Designing a minibinder for the urease accessory protein UreE

Our target is the urease accessory protein UreE.

Here is the target sequence: MLVLNKIIGNSTDQRVAEQLHDVSHHGVVEHLVLSKDDVLRRRLRMKTDKGTECAIQLSRNELLSNGAVLLLEDKKAIVVQMAKVEYLCLRPTSVAAALEVGYFCGNMHWKVDFEGDILRIMLNGPKERYIERIFHFISDVKIELVYE

And here is the starting binder: QKLWKKAKTLIQMFKEVLKKSKNKRLGKIFRREMDEFMKEFEEADKDNDDPEAIKKLMVRFKNFIIVYMILVGDDDGEKVVEMIEEFIQ

In silico complex, binder last:
């Protein structure tokens, strides 16, 4: 098991990117694919995309982010990659609408986040299926869609 | 008014793009709902007495534009959304 206890740099840094490029040609660049929940943790165990088992043990002052480099050696590097998650965001137009829409999402077993008065539906499939299911809320103006 | 002419143009464009949509059921639903919206919009344009009804109609129009942009992956309607948001405020 490989212990990763320090963020060495980020792939957005030009110098680090050049080093990673070199490693990709002469060795292996491995990725730790993290969810949004995983990135908040400072201690976790998981495997890279190449099967290397890692234990992440960061200090409280360090925060994982996309592109964080946890290992950078001559022939091996390990880089954090955020899993891509798409959302459909909507704002209910009244308290009654919020109750109805919230219940509907729960009944559909959709995972949702709340950000103020915005309900964010985590997409696990084509956007069209979600839009089709909630179209009556759209037509009746029980929700305002939020673009982006 | 000016918004009426823009709405007619956009709805016609949406209908034409949706004919090529892979999701036949959603395309059918969307076209039907746009037809109902246009009827309601015509009636409101003739009789402009209720500001809250007009606001609701504008929010519905904004929703349709956003659905279109999401489904097509194109932001052609973004400026119209901004215009509607300014009108509502």
């Amino acid at each position: 098991m490989l212990v990763l206890n320090k963020i060495i740099g980020n792939s957005t840094d030009q110098r680090v990117a050049e080093q990673l490029h070199d490693v990709s040609h002469h060795g292996v660049v491995e990725h730790l694919v993290l969810s949004k929940d995983d990135v908040l943790r400072r201690r976790l165990r998981m495997k890279t995309d190449k099967g290397t088992e890692c234990a992440i043990q960061l200090s409280r002052n360090e925060l994982l982010s996309n592109g964080a480099v946890l290992l950078l050696e001559d022939k091996k590097a390990i880089v954090v990659q955020m899993a891509k998650v798409e959302y459909l965001c909507l704002r209910p137009t009244s308290v009654a609408a919020a109750l109805e829409v919230g219940y509907f999402c729960g009944n559909m077993h959709w995972k949702v986040d709340f950000e103020g008065d915005i309900l964010r539906i985590m997409l696990n499939g084509p956007k069209e299926r979600y839009i089709e299911r909630i179209f009556h809320f759209i037509s009746d103006v029980k929700i305002e869609l939020v673009y982006e | 008014q000016k918004l009426w002419k823009k709405a007619k143009t956009l709805i016609q464009m949406f209908k034409e793009v949706l004919k090529k949509s892979k999701n036949k059921r959603l395309g059918k639903i969307f076209r039907r709902e746009m037809d109902e919206f246009m009827k309601e919009f015509e009636e409101a344009d003739k009789d402009n007495d209720d500001p809250e009804a007009i606001k609701k109609l504008m929010v519905r129009f904004k929703n349709f534009i956003i659905v279109y942009m999401i489904l097509v992956g194109d932001d052609d309607g973004e400026k119209v959304v901004e215009m509607i948001e300014e009108f509502i405020q």

Every structure and outcome we discuss is computed, and none comes from a measurement.

We begin with M34R, M69A and G77E. This variant is predicted to be a far weaker binder than the starting design, and it finds no reliable position on the target. Of these binder residues, only M69, on helix 3, holds a steady contact beforehand, against the target's Y147. Alanine would give up that reach, while the other replacements add charges to helices 2 and 4. We cannot separate their effects.

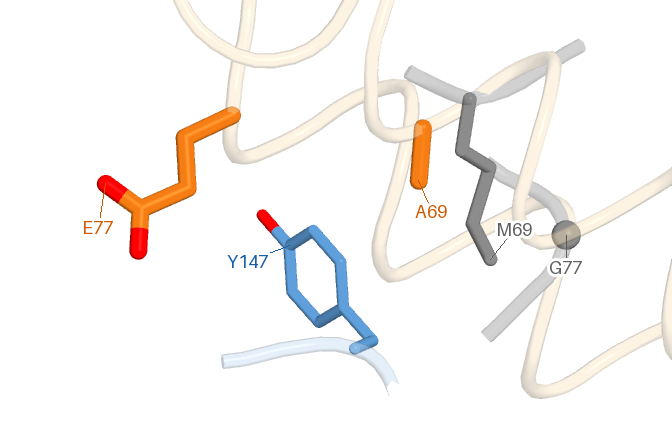
M69A and G77E appear with target Y147, with old side chains in gray, new ones in orange and target residues in blue. In every panel, a dashed line is a polar contact in that particular model; some don't hold up in repeat predictions, and the text doesn't count them.

Next come R25N, L26K and M69Y: a much worse binder in the prediction, with no trustworthy placement. On the starting binder's helix 2, R25 forms a salt bridge with target E132, and L26 lies against target E128, I131, E132 and F135. Asparagine cannot keep the charge pairing, and lysine brings a charge toward hydrophobic side chains. Either could matter, as could the new ring at binder position 69.

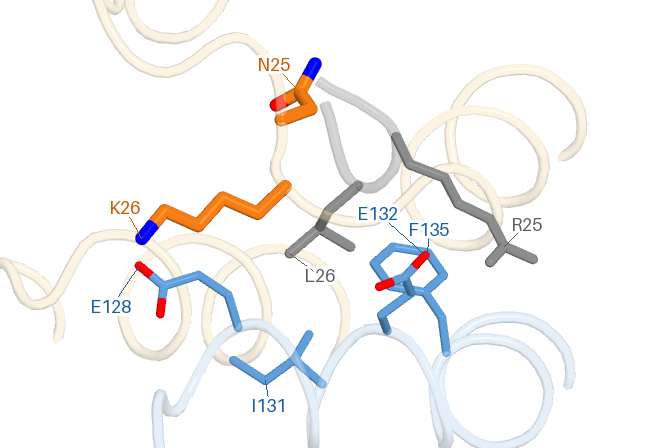
L26K and R25N are overlaid on the earlier pose, with target E128, I131, E132 and F135.

The binder bearing R60N, V67M and D75L is expected to engage the target far less tightly than the best design so far. Originally, binder R60 hydrogen bonds to the backbone of target S139 and leans on V141, binder V67 meets target I131, and the binder's loop residue D75 just grazes target Y147. Asparagine may be too short, or methionine too long, but the new complex is too uncertain to tell us.

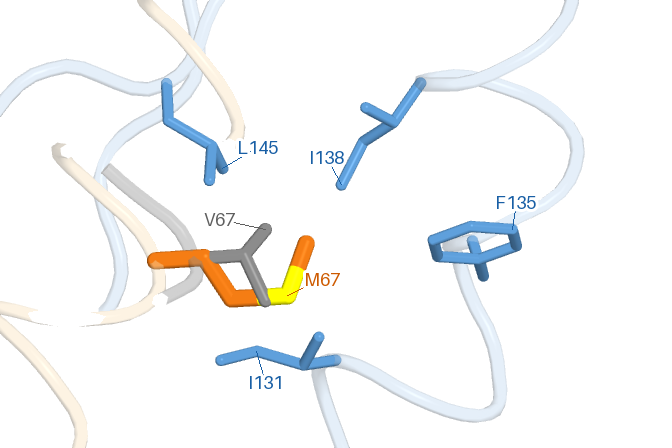
V67M is shown with target I131, F135, I138 and L145.

Introducing E36K leaves the predicted affinity about the same. This position on binder helix 2 has no lasting contact with the target as either glutamate or lysine, which probably explains why reversing its charge matters so little. We keep the starting design.

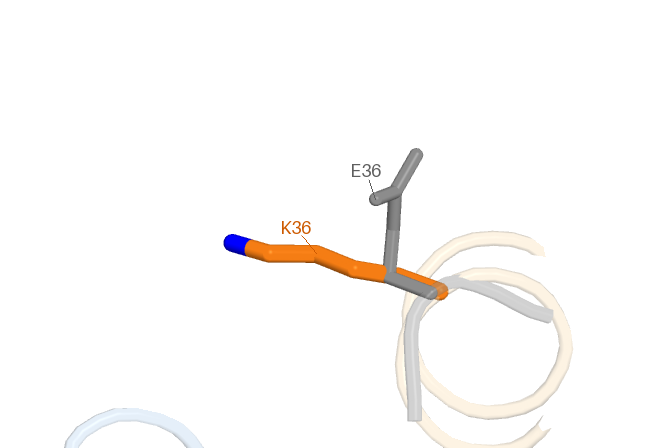
E36K is shown, with no target residue near enough to draw.

Applied together, L26I, I29A and K62Y are predicted to be highly detrimental to binding, and no convincing complex emerges. In the starting binder, L26 and I29 both touch target F135, while K62 on helix 3 pairs with E144 on a target strand. So this design reshapes and trims a hydrophobic patch while also removing a salt bridge's positive partner. Both changes may contribute.

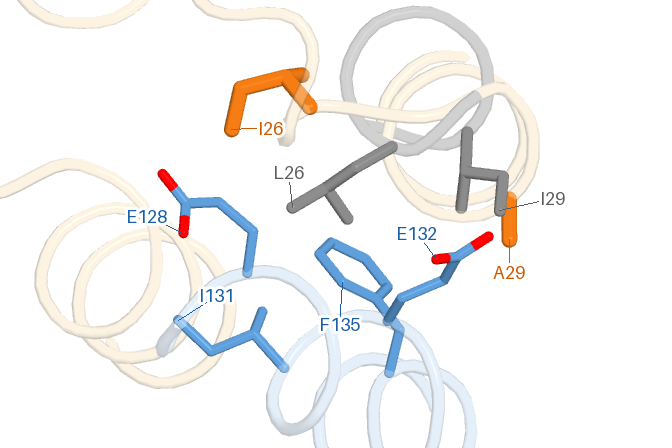
L26I and I29A are placed on the earlier pose, with target E128, I131, E132 and F135.

With I29L, F64D and M69I, the modelled complex is likely far looser than with the best design so far, and its arrangement is unresolved. Binder F64 normally rests against the target's helical residues F135 and I138. Burying an aspartate there should be costly, so it is a natural suspect, although the binder side chains at 29 and 69, which meet target F135 and Y147, change shape too.

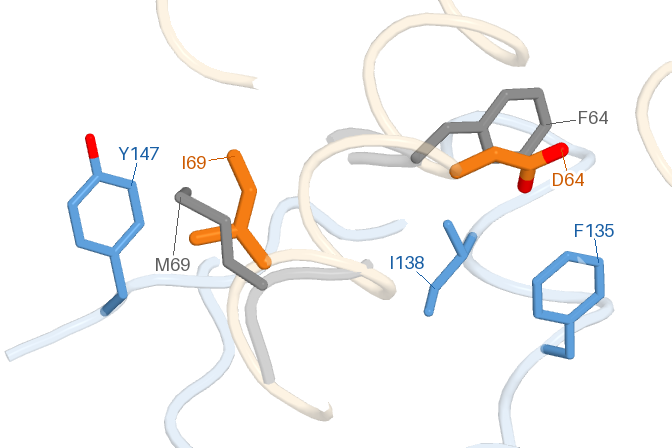
F64D and M69I appear with target F135, I138 and Y147.

The L26Y, E33L and V59H variant is computed to be a much weaker binder, without a dependable pose. Beforehand, binder L26 sits by target I131 and F135, binder E33 touches target F135 and S139, and binder V59 meets target V141 and E144. Larger rings at 26 and 59 might crowd these contacts, but no replacement is tested alone.

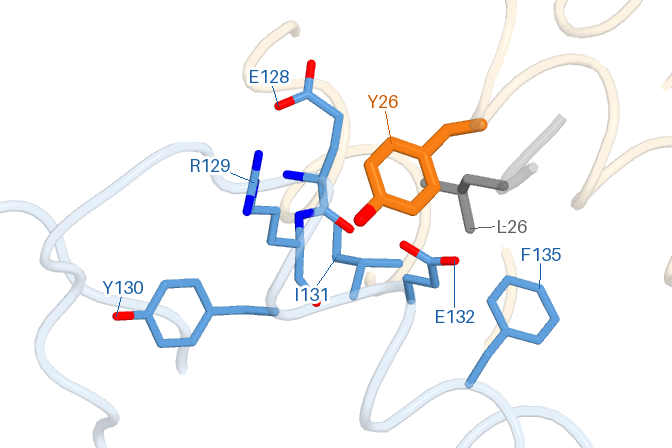
L26Y is superimposed on the earlier pose, with target residues including E128, I131, E132 and F135.

Now F30H, I66L and I70V: a far worse binder by prediction, and one that cannot be placed with confidence. In the starting design, binder F30 touches target F135, binder I66 lies on target L145 and Y147, and binder I70 reaches target K127, I131 and Y147. Histidine is more polar, leucine branches differently and valine is shorter, so together they plausibly loosen the hydrophobic fit.

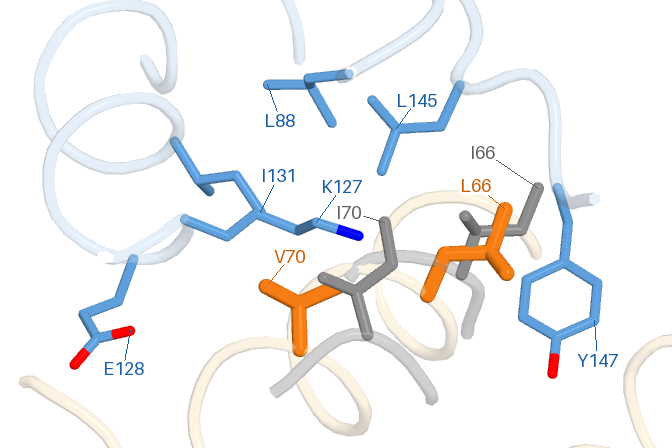
I70V and I66L are shown with target L88, K127, E128, I131, L145 and Y147.

The binder bearing V67T alone is predicted to hold the target far less tightly than the best design so far. V67, on binder helix 3, presses against target I131, and with threonine there is no well-defined complex. Threonine has nearly the shape of valine, but carries a hydroxyl in place of a methyl. We can reasonably infer that this spot needs a nonpolar side chain, perhaps because a buried hydroxyl finds no partner.

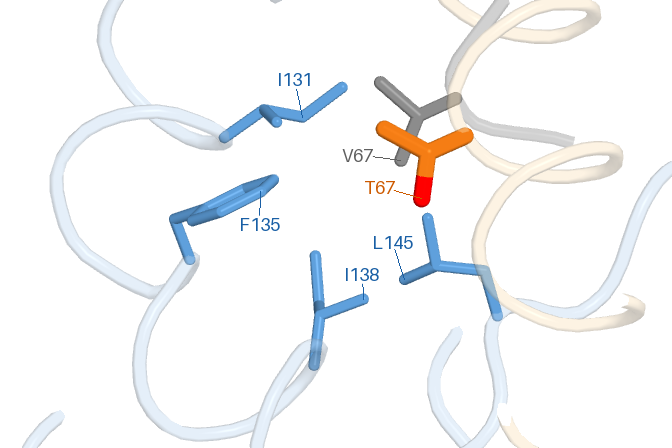
V67T appears among target I131, F135, I138 and L145.

Introducing F64L leaves the computed affinity essentially unchanged. The binder's leucine no longer keeps up the ring's contacts with target F135 and I138. Hydrogen bonds from binder R60 to the backbone of target S139, and from binder N63 to that of target I138, also disappear. The contacts do not explain why these losses are tolerated. We stay with F64.

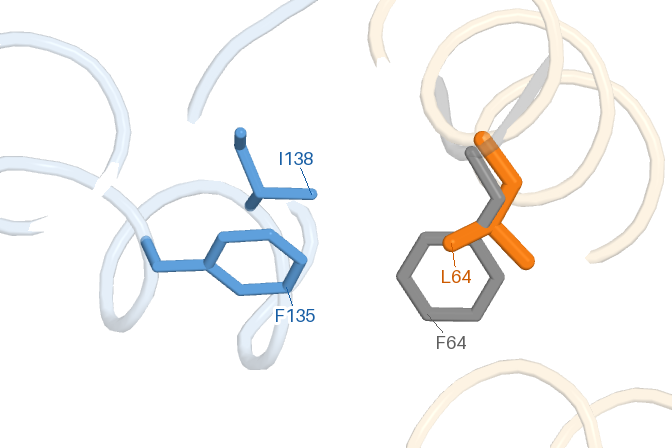
F64L is shown beside target F135 and I138.

The combination N23K, M69I and I70F is predicted to be very harmful to binding, leaving the binder's position in doubt. The binder's loop residue N23 originally touches target E128, while its M69 and I70 share target Y147. A branched side chain at 69 or a ring at 70 might fit differently there, but we cannot assign the loss to either, or exclude the lysine.

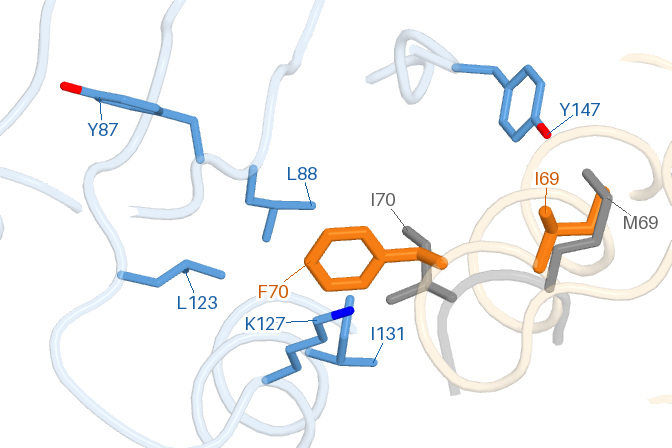
I70F and M69I appear with target residues including L88, K127, I131 and Y147.

With I29Y, E33L and I70W, the modelled complex is likely tighter than with the best design so far. Where binder I70 touches target K127, I131 and Y147, the tryptophan lies against K127, makes a backbone hydrogen bond with it, and reaches L88 on a target strand. Binder R60, K62 and N63 also gain packing against target S139, E144 and L145, respectively.

Binder helix 2, meanwhile, gives up contacts. Y29 and L33 lose their predecessors' hold on target F135, binder R25 lets go of target E132, and binder L26 leaves target E128. The broad tryptophan ring may help seat helix 3, but the credit belongs to the set. We carry all three replacements forward.

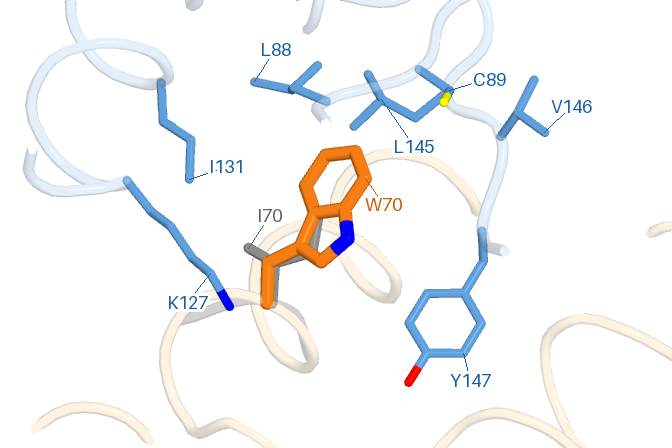
I70W is shown with target residues including L88, K127, I131, L145 and Y147.

The K56P, R60E and I66V variant of this updated binder is predicted to be far weaker, with no credible docking. Before the change, binder K56 and R60 touch target V141, R60 also bonds to the backbone of target S139, and binder I66 covers target L145 and Y147. Proline may disturb helix 3, glutamate cannot donate arginine's hydrogen bond, and valine offers less surface. Any of these could hurt.

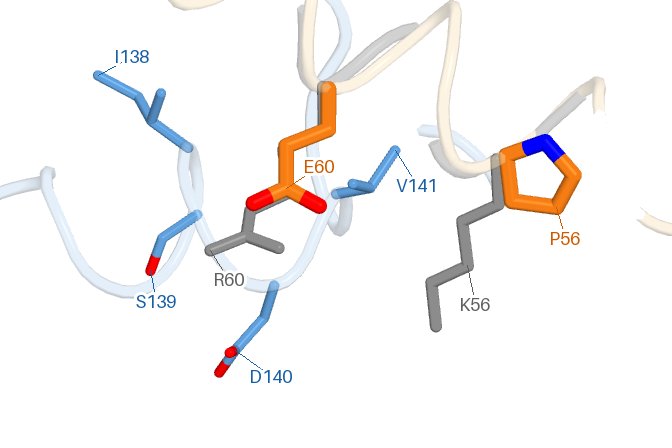
R60E and K56P are overlaid on the earlier pose, with target I138, S139, D140 and V141.

Then F64W: a worse binder, as modelled. Binder F64 here touches target F135, I138 and S139, and tryptophan keeps only F135 and I138. Binder N63 loses its hydrogen bond to the backbone of target I138, and binder L71 loses target I131. That hydrogen bond also vanishes with F64L at no apparent cost, so a likelier explanation is that the larger ring nudges helix 3 out of its seat.

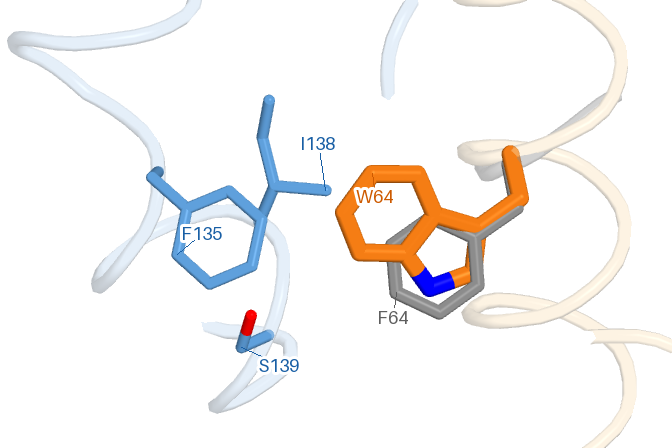
F64W appears with target F135, I138 and S139.

The binder bearing V81M is expected to engage the target more tightly than the best design so far. Valine, on binder helix 4, has no steady contact with the target, whereas methionine reaches the target's loop residue Y147. A long, flexible, sulfur-containing side chain suits an aromatic ring, and that added contact probably accounts for the gain. We carry M81 forward.

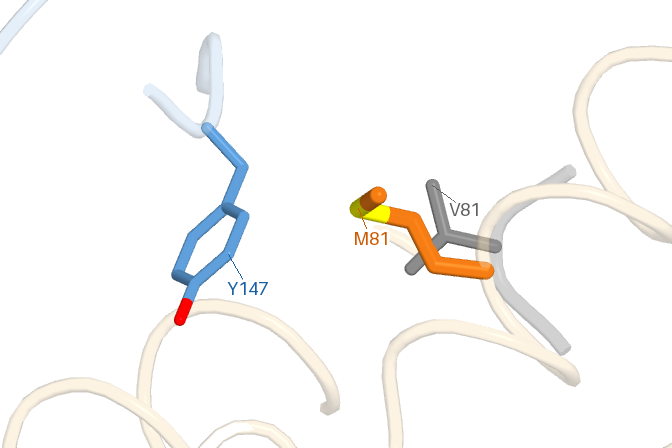
V81M is shown with target Y147.

Introducing Y29L sharply decreases the predicted affinity. Neither side chain at this helix 2 position steadily touches the target, yet binder K56 loses its packing with target V141, and binder D75 with target Y147. Direct contacts do not explain the result. Tyrosine may instead support the binder's own shape or its angle of approach, and we keep it.

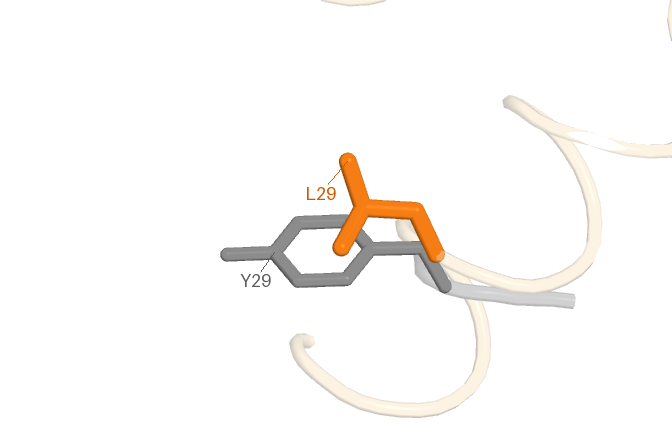
Y29L is shown, with no target residue close enough to include.

Applied to the best design so far, L33E, V59K and G77E are predicted to be strongly detrimental, and the binder has no clear placement. Only binder V59 has steady target contacts beforehand, with V141 and E144. Lysine might seem a good partner for that glutamate, but it replaces compact hydrophobic packing. The new glutamates on binder helices 2 and 4 could also be responsible.

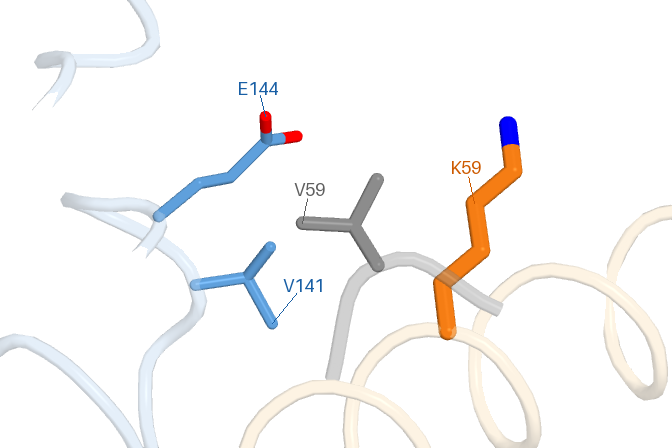
V59K appears beside target V141 and E144.

With Y29L, L33E and G73D, the computed complex is likely much looser. Binder L29 and E33 now touch target F135, E33 hydrogen bonds to target S139, and binder L26 gains contacts too, while loop position 73 stays out of contact. On helix 3, however, R60 loses its bond to target S139, and N63 loses both its bond and its packing with target I138. Restoring helix 2 contacts is apparently not enough, and Y29L is already very costly by itself.

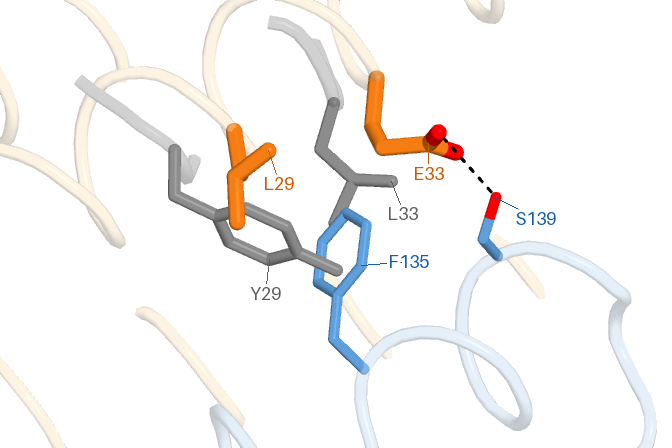
L33E and Y29L are shown with target F135 and S139, with the old binder laid onto the new pose.

The V17A variant is predicted to be a weaker binder than the best design so far. This position on binder helix 1 makes no steady target contact before or after, but binder D75 stops packing against target Y147. The effect seems indirect, perhaps because the smaller alanine leaves a gap among the binder's own helices. We keep valine.

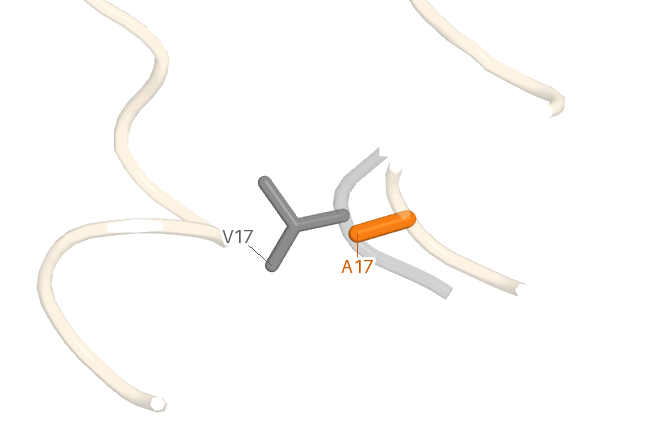
V17A is shown, with no target residue near enough to appear.

The best design overall therefore carries I29Y, E33L, I70W and V81M. It is predicted to bind better than the starting design, and its interface is modelled with confidence.

Here is its sequence: QKLWKKAKTLIQMFKEVLKKSKNKRLGKYFRRLMDEFMKEFEEADKDNDDPEAIKKLMVRFKNFIIVYMWLVGDDDGEKVMEMIEEFIQ

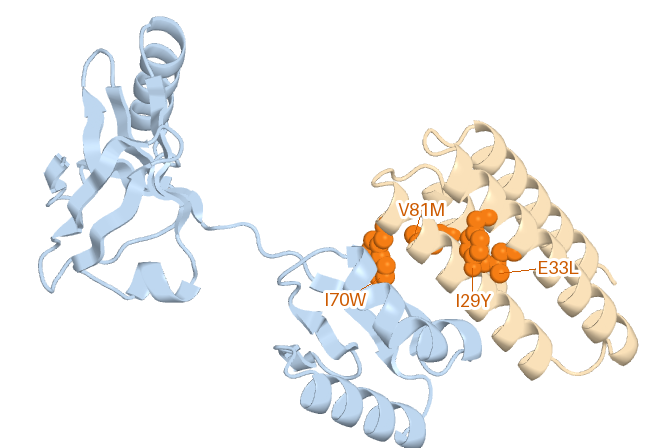
The whole final complex has the target in pale blue and the binder in pale orange, with side chains that differ from the start as orange spheres.

So what does this target want? The predictions favor an interface carried by binder helix 3. Along its earlier turns, K56 and V59 meet target V141, and positively charged K62 pairs with target E144. Polar side chains recognize the target's backbone, with binder R60 bonding to S139, and binder N63 to I138, I143 and L145.

Farther along, the predictions favor hydrophobic side chains. Binder position 64, near target F135, accepts phenylalanine or leucine, while binder V67 and L71 lie against target I131. Tryptophan at 70, favored in company with Y29 and L33, reaches target L88. Binder I66, M69 and W70 gather around target Y147, joined by a hydrogen bond from D75 and by the long side chain of M81. Away from direct contact, the predictions prefer tyrosine to leucine at binder position 29, and valine to alanine at 17.

The clearest things to avoid at the interface are a polar threonine at 67 and an oversized tryptophan at 64. Combinations that put charges in place of hydrophobic contacts, or proline into helix 3, also fare badly, although the individual causes remain uncertain. Above all, the predictions favor a well-seated helix 3, with close nonpolar packing around the target's I131 and Y147.